Mutating a minibinder against a Hymenobacter protein

The starting design is a 94-residue minibinder that lays its strands and one helix against a gliding motility-associated C-terminal domain-containing protein from Hymenobacter. The structures here are computed, and every verdict on binding comes from rating those modelled interfaces rather than from measurement.

Target sequence: MGADTTACAGTDVLLRPSLPARLLPAPVTYRWSTGATTSTLRVQQAGTYSLQVITRCGVQTASRQVTFTPCLTVPNIITPDGDGYNDEFKVDGLQGAWTLCLFNRWGRKVYETVAYRNDWGRDAAPGIYYYQLSQSAAGAVYRGWLTVIR

Starting design: MKRKVLDVLLLAVDDEKNPFFLAVVLYDDGSPVVEIGKAKGKEEVRKELLKKEKEFKKMAKKDPKALIEYLKKNGKEIFKGAKIEYYKDYYKNR

Predicted complex (target, then binder):
Amino acid sequence: MGADTTACAGTDVLLRPSLPARLLPAPVTYRWSTGATTSTLRVQQAGTYSLQVITRCGVQTASRQVTFTPCLTVPNIITPDGDGYNDEFKVDGLQGAWTLCLFNRWGRKVYETVAYRNDWGRDAAPGIYYYQLSQSAAGAVYRGWLTVIR
Amino acid sequence: MKRKVLDVLLLAVDDEKNPFFLAVVLYDDGSPVVEIGKAKGKEEVRKELLKKEKEFKKMAKKDPKALIEYLKKNGKEIFKGAKIEYYKDYYKNR
């Protein structure tokens, strides 16, 4: 059955039996808590999923908890020169509302929004910034440095 | 008019108490940019880093490519815990 799983929000998780069918006494039947009878189950929602593996020697049952956490891809350089490439601080994987705070090289906050929309940077002064991206509902925080180059 | 970036050196130190970041940018007109950013930590460390920034700016005025190579070779020794980053993929296929 496997250990409990934490995966990136917006992806799916493939759940499979601990042993392949060729190692089990045939015939082999699968029944998932979702009602599916496939040998594997692809899930996109958090929850506890259980599997019955039915063989001629009996029934084995196992369960596995799946959770999802945000996984962001955050750039460390933007070049806001108006050419349509890297003009803004664009973060991949934003699902739901993410608070963004940006601080300049002196530690002073220069930008804050409660639902970042990948739209900051076009008019930003060149220099080094410190970012914090957070989503309190998921308990997730990303921190790092961003260089604005012109 | 618009300068093209030829090279970027990014040096990050993820010290829980005193994180800092050094960026060195070389443009195609030969001009360099050298900046050190420190968002938190002790003011003494900030002052030391700004002194180093001034020193590196003087070096970059003489030979910015030499500064970049010097920091690539010696950055981890000069700044304990330093990680050198280079995000050159932003400059390809633009």
């Amino acid at each position: 059955m496997g250990a409990d799983t934490t995966a990136c929000a917006g992806t799916d998780v493939l759940l499979r039996p601990s042993l392949p069918a060729r190692l089990l006494p045939a015939p082999v039947t699968y029944r998932w808590s979702t009602g599916a009878t496939t040998s594997t189950l692809r899930v996109q929602q958090a929850g506890t999923y259980s599997l019955q593996v039915i063989t001629r020697c009996g029934v084995q049952t196992a369960s596995r908890q799946v959770t999802f956490t945000p996984c962001l891809t955050v750039p460390n350089i933007i070049t806001p020169d108006g050419d349509g490439y890297n003009d803004e601080f664009k973060v991949d994987g934003l699902q739901g509302a993410w608070t963004l705070c940006l601080f300049n090289r002196w530690g002073r906050k220069v930008y804050e929004t409660v639902a970042y929309r990948n739209d900051w940077g076009r008019d930003a002064a060149p220099g080094i910034y410190y970012y914090q991206l957070s989503q309190s509902a998921a308990g997730a925080v990303y921190r790092g440095w961003l260089t604005v180059i012109r | 008019m618009k300068r093209k970036v030829l090279d970027v050196l990014l040096l990050a130190v993820d010290d829980e108490k005193n994180p800092f970041f050094l960026a060195v940018v070389l443009y195609d007109d030969g001009s360099p940019v050298v900046e050190i950013g420190k968002a938190k930590g002790k003011e003494e460390v900030r002052k030391e880093l700004l002194k180093k920034e001034k020193e590196f700016k003087k070096m970059a005025k003489k030979d910015p490519k030499a500064l970049i190579e010097y920091l690539k070779k010696n950055g981890k020794e000069i700044f304990k815990g330093a990680k050198i980053e280079y995000y050159k993929d932003y400059y390809k296929n633009r």

The binder's first two strands cover the target's nonpolar I77, I128, W145 and I149. Its third strand and helix meet the target loop carrying R105 and W106, while its fourth strand and tail reach the target's N76, T79, D81 and N86. Each step mutates the parent, meaning the best design so far, and is compared with it.

The binder's F20, in the second strand, only grazes the target's W145. Is predicted binding weaker or stronger with F20V? Weaker. The variant has no reliable modelled placement on the target. So faint a contact hardly explains the loss, though the large ring may help support the binder's own structure.

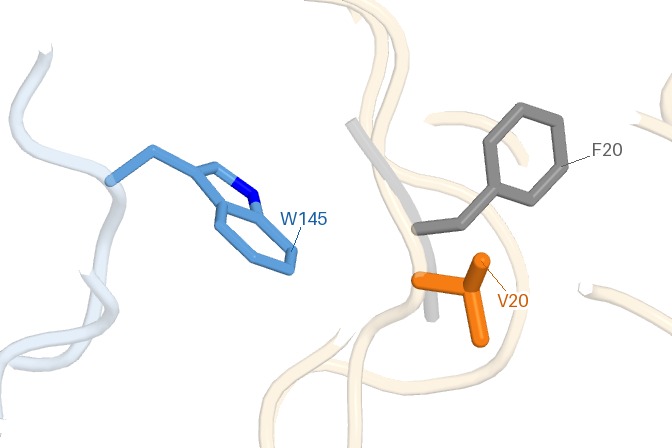
F20V beside the target's W145, with the old side chain in gray, the new one in orange and target residues in blue. The close-ups each come from a single predicted structure, whose polar contacts are dashed; the text follows the consensus of the predictions, so the two can differ.

In the binder's helix, R46 hydrogen bonds to the backbone of the target's W106, and E53 forms a salt bridge with the target's R105. Say we introduce R46K and E53Y together: is the forecast a gain, a loss or no real change? A loss. The complex becomes too uncertain to read contacts from. Tyrosine cannot supply the charge that paired with R105, a plausible cause, but the two mutations are not separated here.

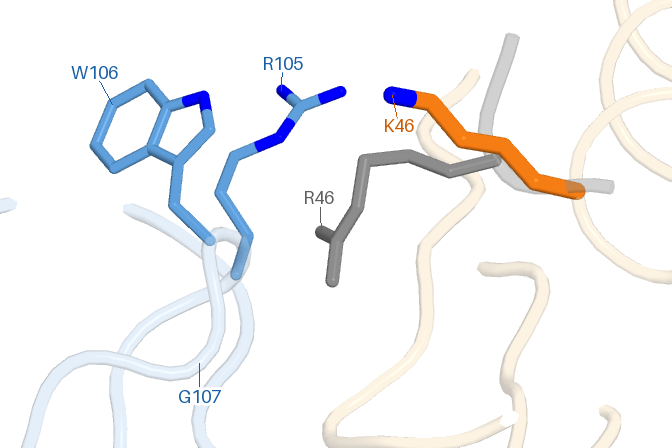
R46K near the target's R105, W106 and G107.

The binder's A39, in the loop after the third strand, rests against the target's Y130. Would A39P be likely to compromise the hold on the target? Unlikely; the predicted hold stays about the same. Proline touches both Y130 and W145 of the target, and the binder's F21 gains contact with the target's R105. The loop seems to tolerate a rigid ring, but the added contacts bring no clear benefit, and alanine stays.

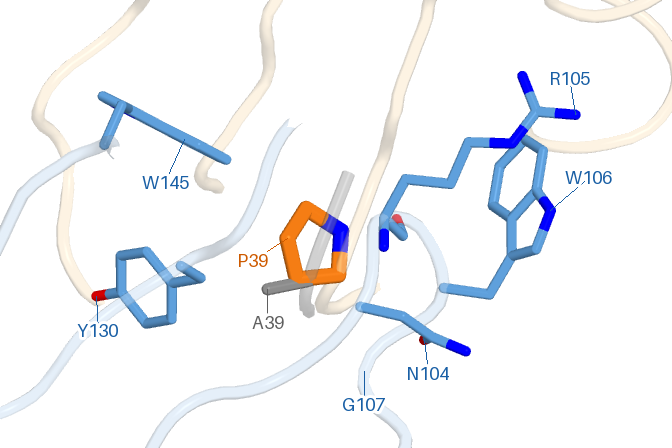
A39P with the target's N104, R105, W106, G107, Y130 and W145.

Relative to the parent, would E53M, which replaces the helix glutamate paired with the target's R105, be expected to raise or lower binding? Lower it, most likely. No trustworthy arrangement of the two chains emerges. Methionine has comparable reach but no charge, which suggests that the salt bridge matters more than filling the space.

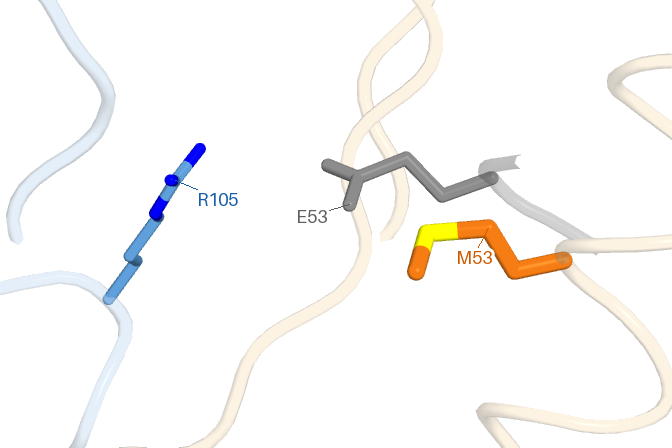
E53M next to the target's R105.

Would swapping the parent for the E53K variant, with lysine in place of that same partner of the target's R105, improve predicted binding? No, it is a setback. The binder's position is again unresolved. Lysine would put a positive charge near another, and the results with tyrosine, methionine and lysine all fit a need for an acidic side chain here.

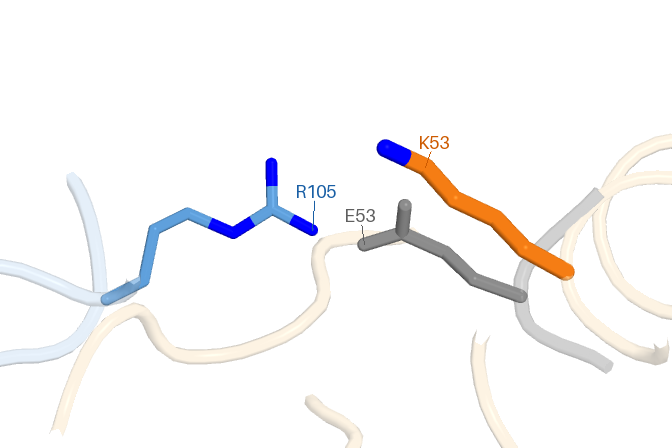
E53K near the target's R105, with the variant laid onto the parent's pose.

Near the binder's N-terminus, loop residue R3 brushes the target's R150. Does R3K make modelled binding weaker or stronger? Weaker. The variant does not settle convincingly on the target. The charge is unchanged and the original contact is marginal, so the contacts leave this result unexplained.

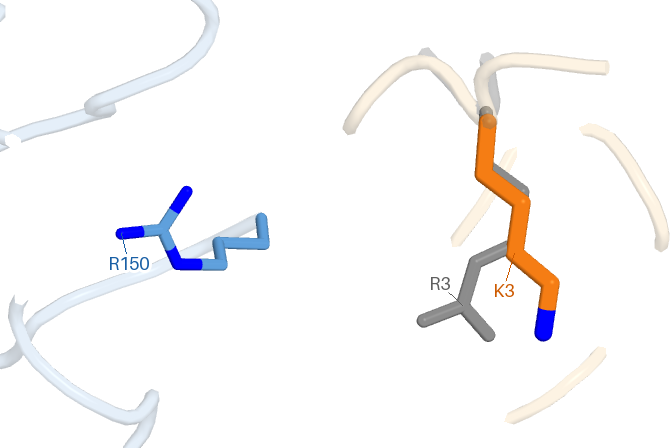
R3K near the target's R150, with the variant superimposed on the parent's pose.

The binder's I36, in the third strand, hydrogen bonds through its backbone to the target's R105. Say we make I36W: should we expect a gain, a loss or little change? A loss. There is no dependable picture of the complex. Although the bond uses the backbone, the side chain may help position it. Isoleucine branches close to the main chain and suits strands, whereas tryptophan may be too bulky for this spot.

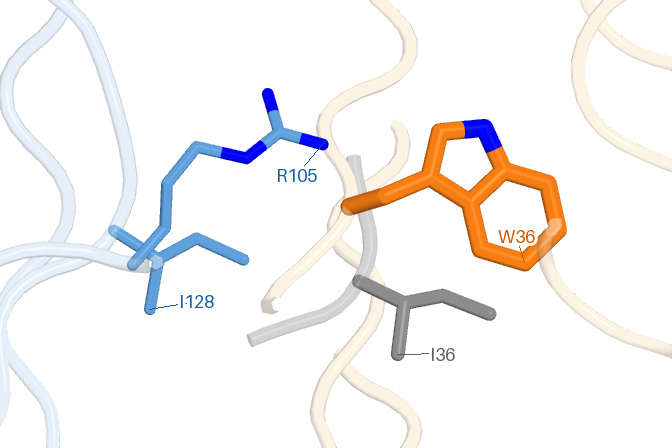
I36W with the target's R105 and I128.

Would I36D, at the same position whose backbone bonds to the target's R105, be likely to compromise the hold? Yes, the predicted hold weakens. The binder again lacks a well-defined placement. A negative charge near arginine might seem attractive, but aspartate is a poor strand former. Since both a bulky ring and a small acid fare worse, isoleucine's shape and strand preference are probably what count.

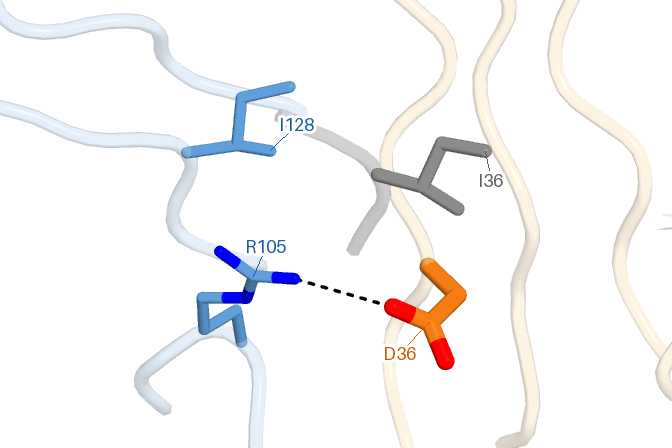
I36D with the target's R105 and I128.

The binder's Y27, in the second strand, lies against the target's I149 and hydrogen bonds to the backbone of its R150. The binder's K38, in the third strand, shares a backbone-to-backbone hydrogen bond with the target's R105. Would Y27E with K38V be expected to raise or lower binding? Lower it, most likely. The modelled docking is too doubtful to interpret. Putting a charge where a ring covered isoleucine could be costly, but either mutation could be responsible.

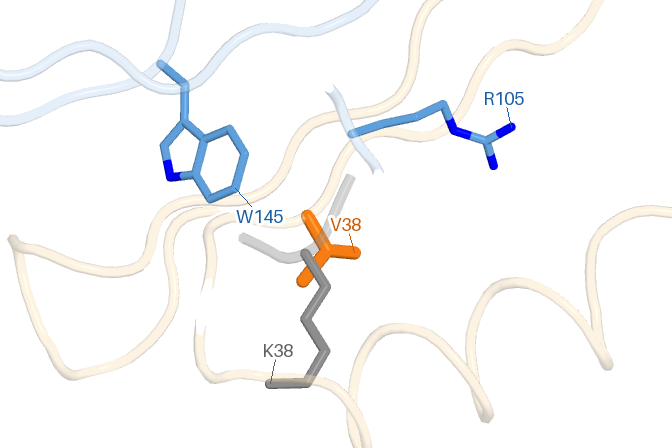
K38V near the target's R105 and W145, with the variant laid onto the parent's pose.

In the fourth strand, the binder's E85 hydrogen bonds to the target's N76. Would swapping the parent for the E85D variant improve predicted binding? No, it sets the design back, and no credible bound arrangement is found. Aspartate keeps the charge but is one carbon shorter, so it may fall short of N76 or sit less well in the strand. The starting design is still the parent.

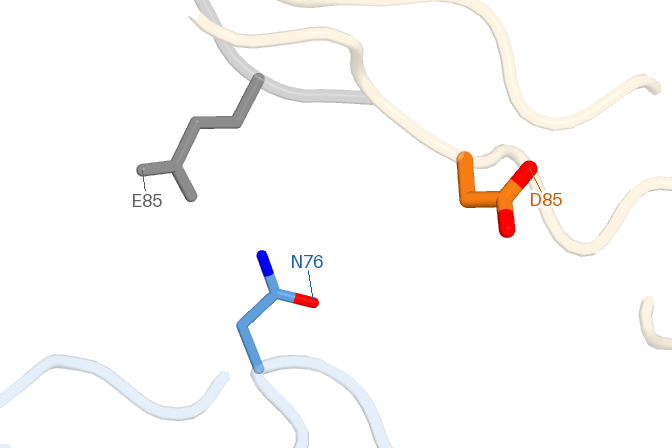
E85D near the target's N76, with the variant overlaid on the parent's pose.

Is predicted binding weaker or stronger with K38N, at the third-strand position that pairs its backbone with that of the target's R105? Much stronger, and this variant becomes the parent. Asparagine keeps the backbone bond, while the binder's E35 gains contact with the target's G127 and the binder's L49 with the target's W106. Removing a long, positive side chain near R105 may ease repulsion and let the strand and helix settle, although the contact at position 38 itself does not explain so large a gain.

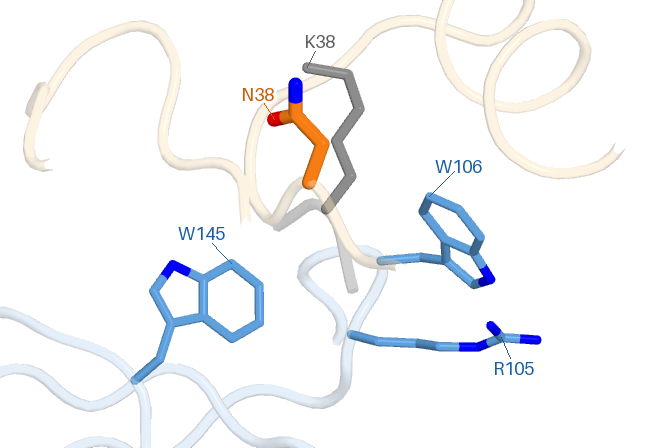
K38N with the target's R105, W106 and W145.

The binder's F21, in the second strand, sits against the target's I128 and W145. Say we introduce F21M: does the prediction show a gain, a loss or no real change? A gain, and the mutation is carried forward. Methionine touches the same residues. The binder's F20 and Y86 gain backbone hydrogen bonds to the target's W145 and N76 respectively, and its V8 contacts the target's I149. Hydrogen bonds from the binder's E35 to the target's I128 backbone and from its E85 to the target's N76 drop out. A flexible nonpolar chain may fit this patch better than a rigid ring, letting the nearby backbone approach.

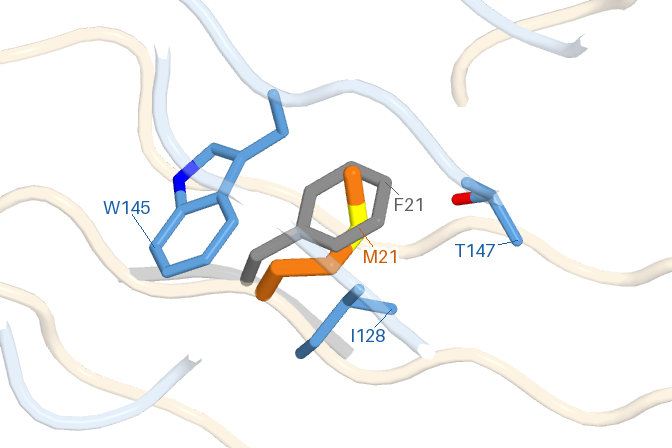
F21M with the target's I128, W145 and T147.

In the binder's tail, Y90 leans on the target's N86. Would Y90R be likely to compromise the hold? Unlikely; the computed hold is about the same. Arginine only skims the target's P75 and N76, so the tyrosine's contact with N86 appears dispensable. With no clear gain, the parent keeps Y90.

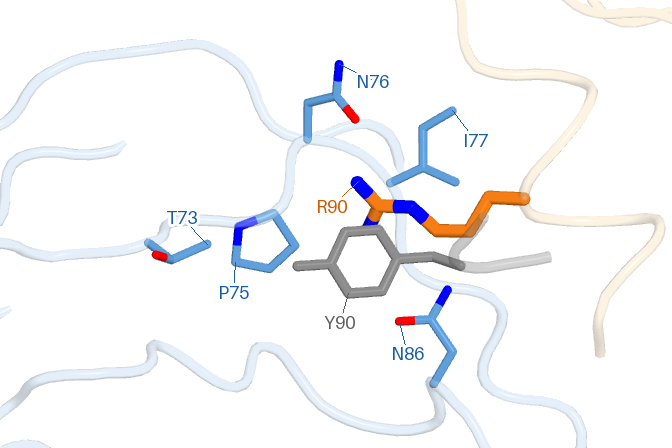
Y90R with the target's T73, P75, N76, I77 and N86.

The binder's A12, in the first strand, has no consistent contact with the target, while its helix residue R46 now rests on the target's W106. Would A12H with R46K be expected to raise or lower binding? Raise it, most likely, and both mutations join the parent. Lysine stays on W106, and histidine lightly touches the target's W145. The binder's V13 and D14 gain backbone hydrogen bonds to the target's W145 and Y130 respectively, and D14 also meets the target's G144. The bond from the binder's Y86 to the target's N76 is lost. Better seating of the first strand's end may explain the gain, but neither mutation can be credited alone.

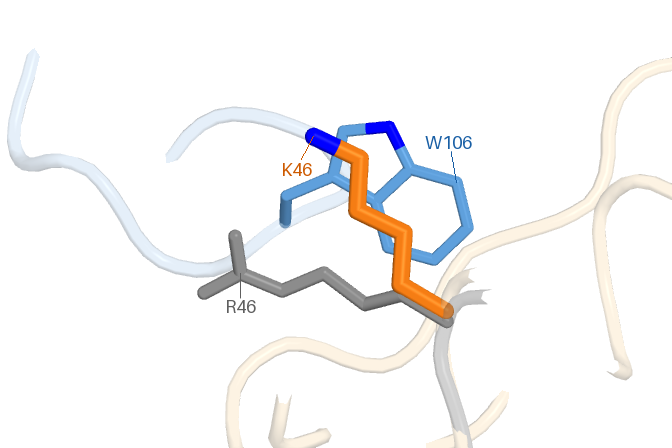
R46K against the target's W106.

The binder's M21 contacts the target's I128 and W145, and its K46 contacts the target's W106. Would swapping the parent for a variant with M21Y and K46R improve predicted binding? No, it is a large setback. Both new side chains keep those partners, and the binder's Y86 and K88 gain backbone bonds to the target's N76. However, the binder's V13 and D14 lose their contacts with the target's W145, Y130 and G144. A ring at position 21 may hold that segment away, consistent with methionine outdoing phenylalanine, but K46R may also contribute. The parent stands.

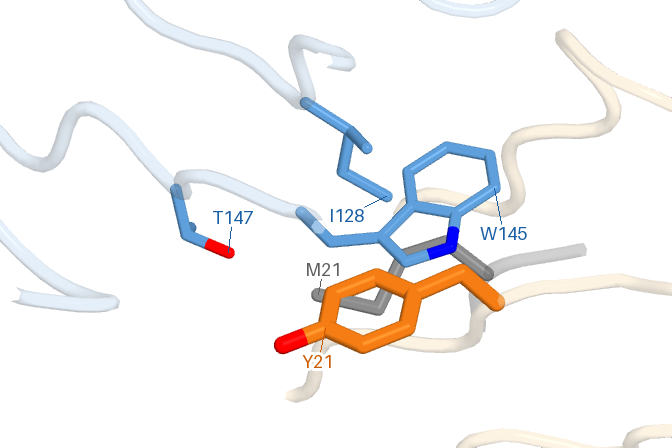
M21Y with the target's I128, W145 and T147.

With the binder's M21 on the target's I128 and W145, and its E53 paired with the target's R105, is modelled binding weaker or stronger after M21L and E53Q? Far weaker. Leucine touches the same residues, and glutamine makes a hydrogen bond to R105 in place of the salt bridge. The binder's V8 gains contact with the target's I77, and its A23 and E35 gain packing and a hydrogen bond, respectively, with the target's I128. Yet the binder's V13 and D14 contacts disappear again. Leucine's branched shape, the lost charge or both could be to blame, and neither mutation is kept.

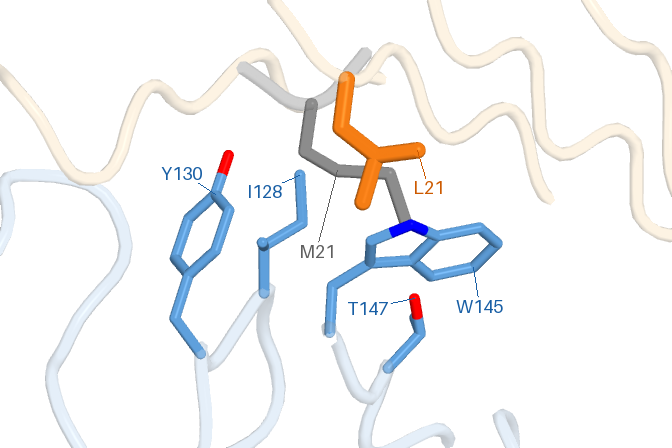
M21L with the target's I128, Y130, W145 and T147.

The best design overall carries A12H, F21M, K38N and R46K. It has a confidently modelled interface and is predicted to bind far better than the starting design.

Final design: MKRKVLDVLLLHVDDEKNPFMLAVVLYDDGSPVVEIGNAKGKEEVKKELLKKEKEFKKMAKKDPKALIEYLKKNGKEIFKGAKIEYYKDYYKNR

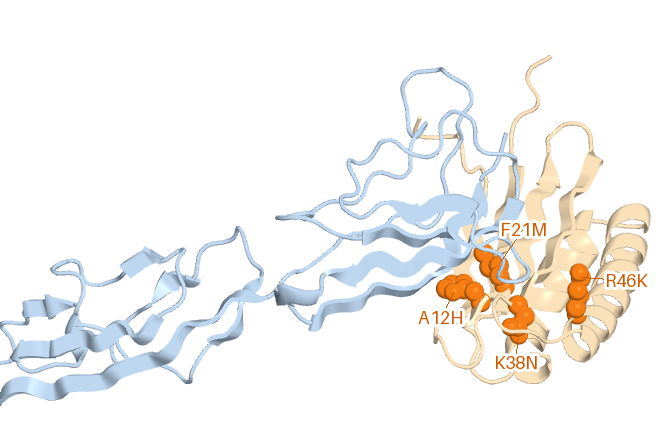
The final complex, with the target in pale blue, the binder in pale orange and the side chains that differ from the start as orange spheres.

Around the target's R105, the predictions favor acidic partners at binder positions 35 and 53, with backbone hydrogen bonds from positions 36 and 38. Isoleucine suits position 36, and neutral asparagine does much better than lysine at 38. The target's W106 is covered by the binder's K46, L49 and L50. On the target's I128 and W145, the predictions favor flexible methionine at binder position 21, along with backbone bonds from the binder's V13, D14 and F20 to the target's W145 and Y130. Further along, the binder's V8, L10 and V25 cover the target's I77 and I149, its E85 reaches the target's N76, and its E16 and R94 pair with opposite charges on the target.

The predictions argue against removing or reversing the charge at binder position 53, putting tryptophan or aspartate at 36, shrinking F20 or E85, and exchanging R3 for lysine. Tyrosine and leucine at 21 are suspect, though each is tested only with a second mutation. Positions 39 and 90 tolerate the substitutions tried, without a predicted gain.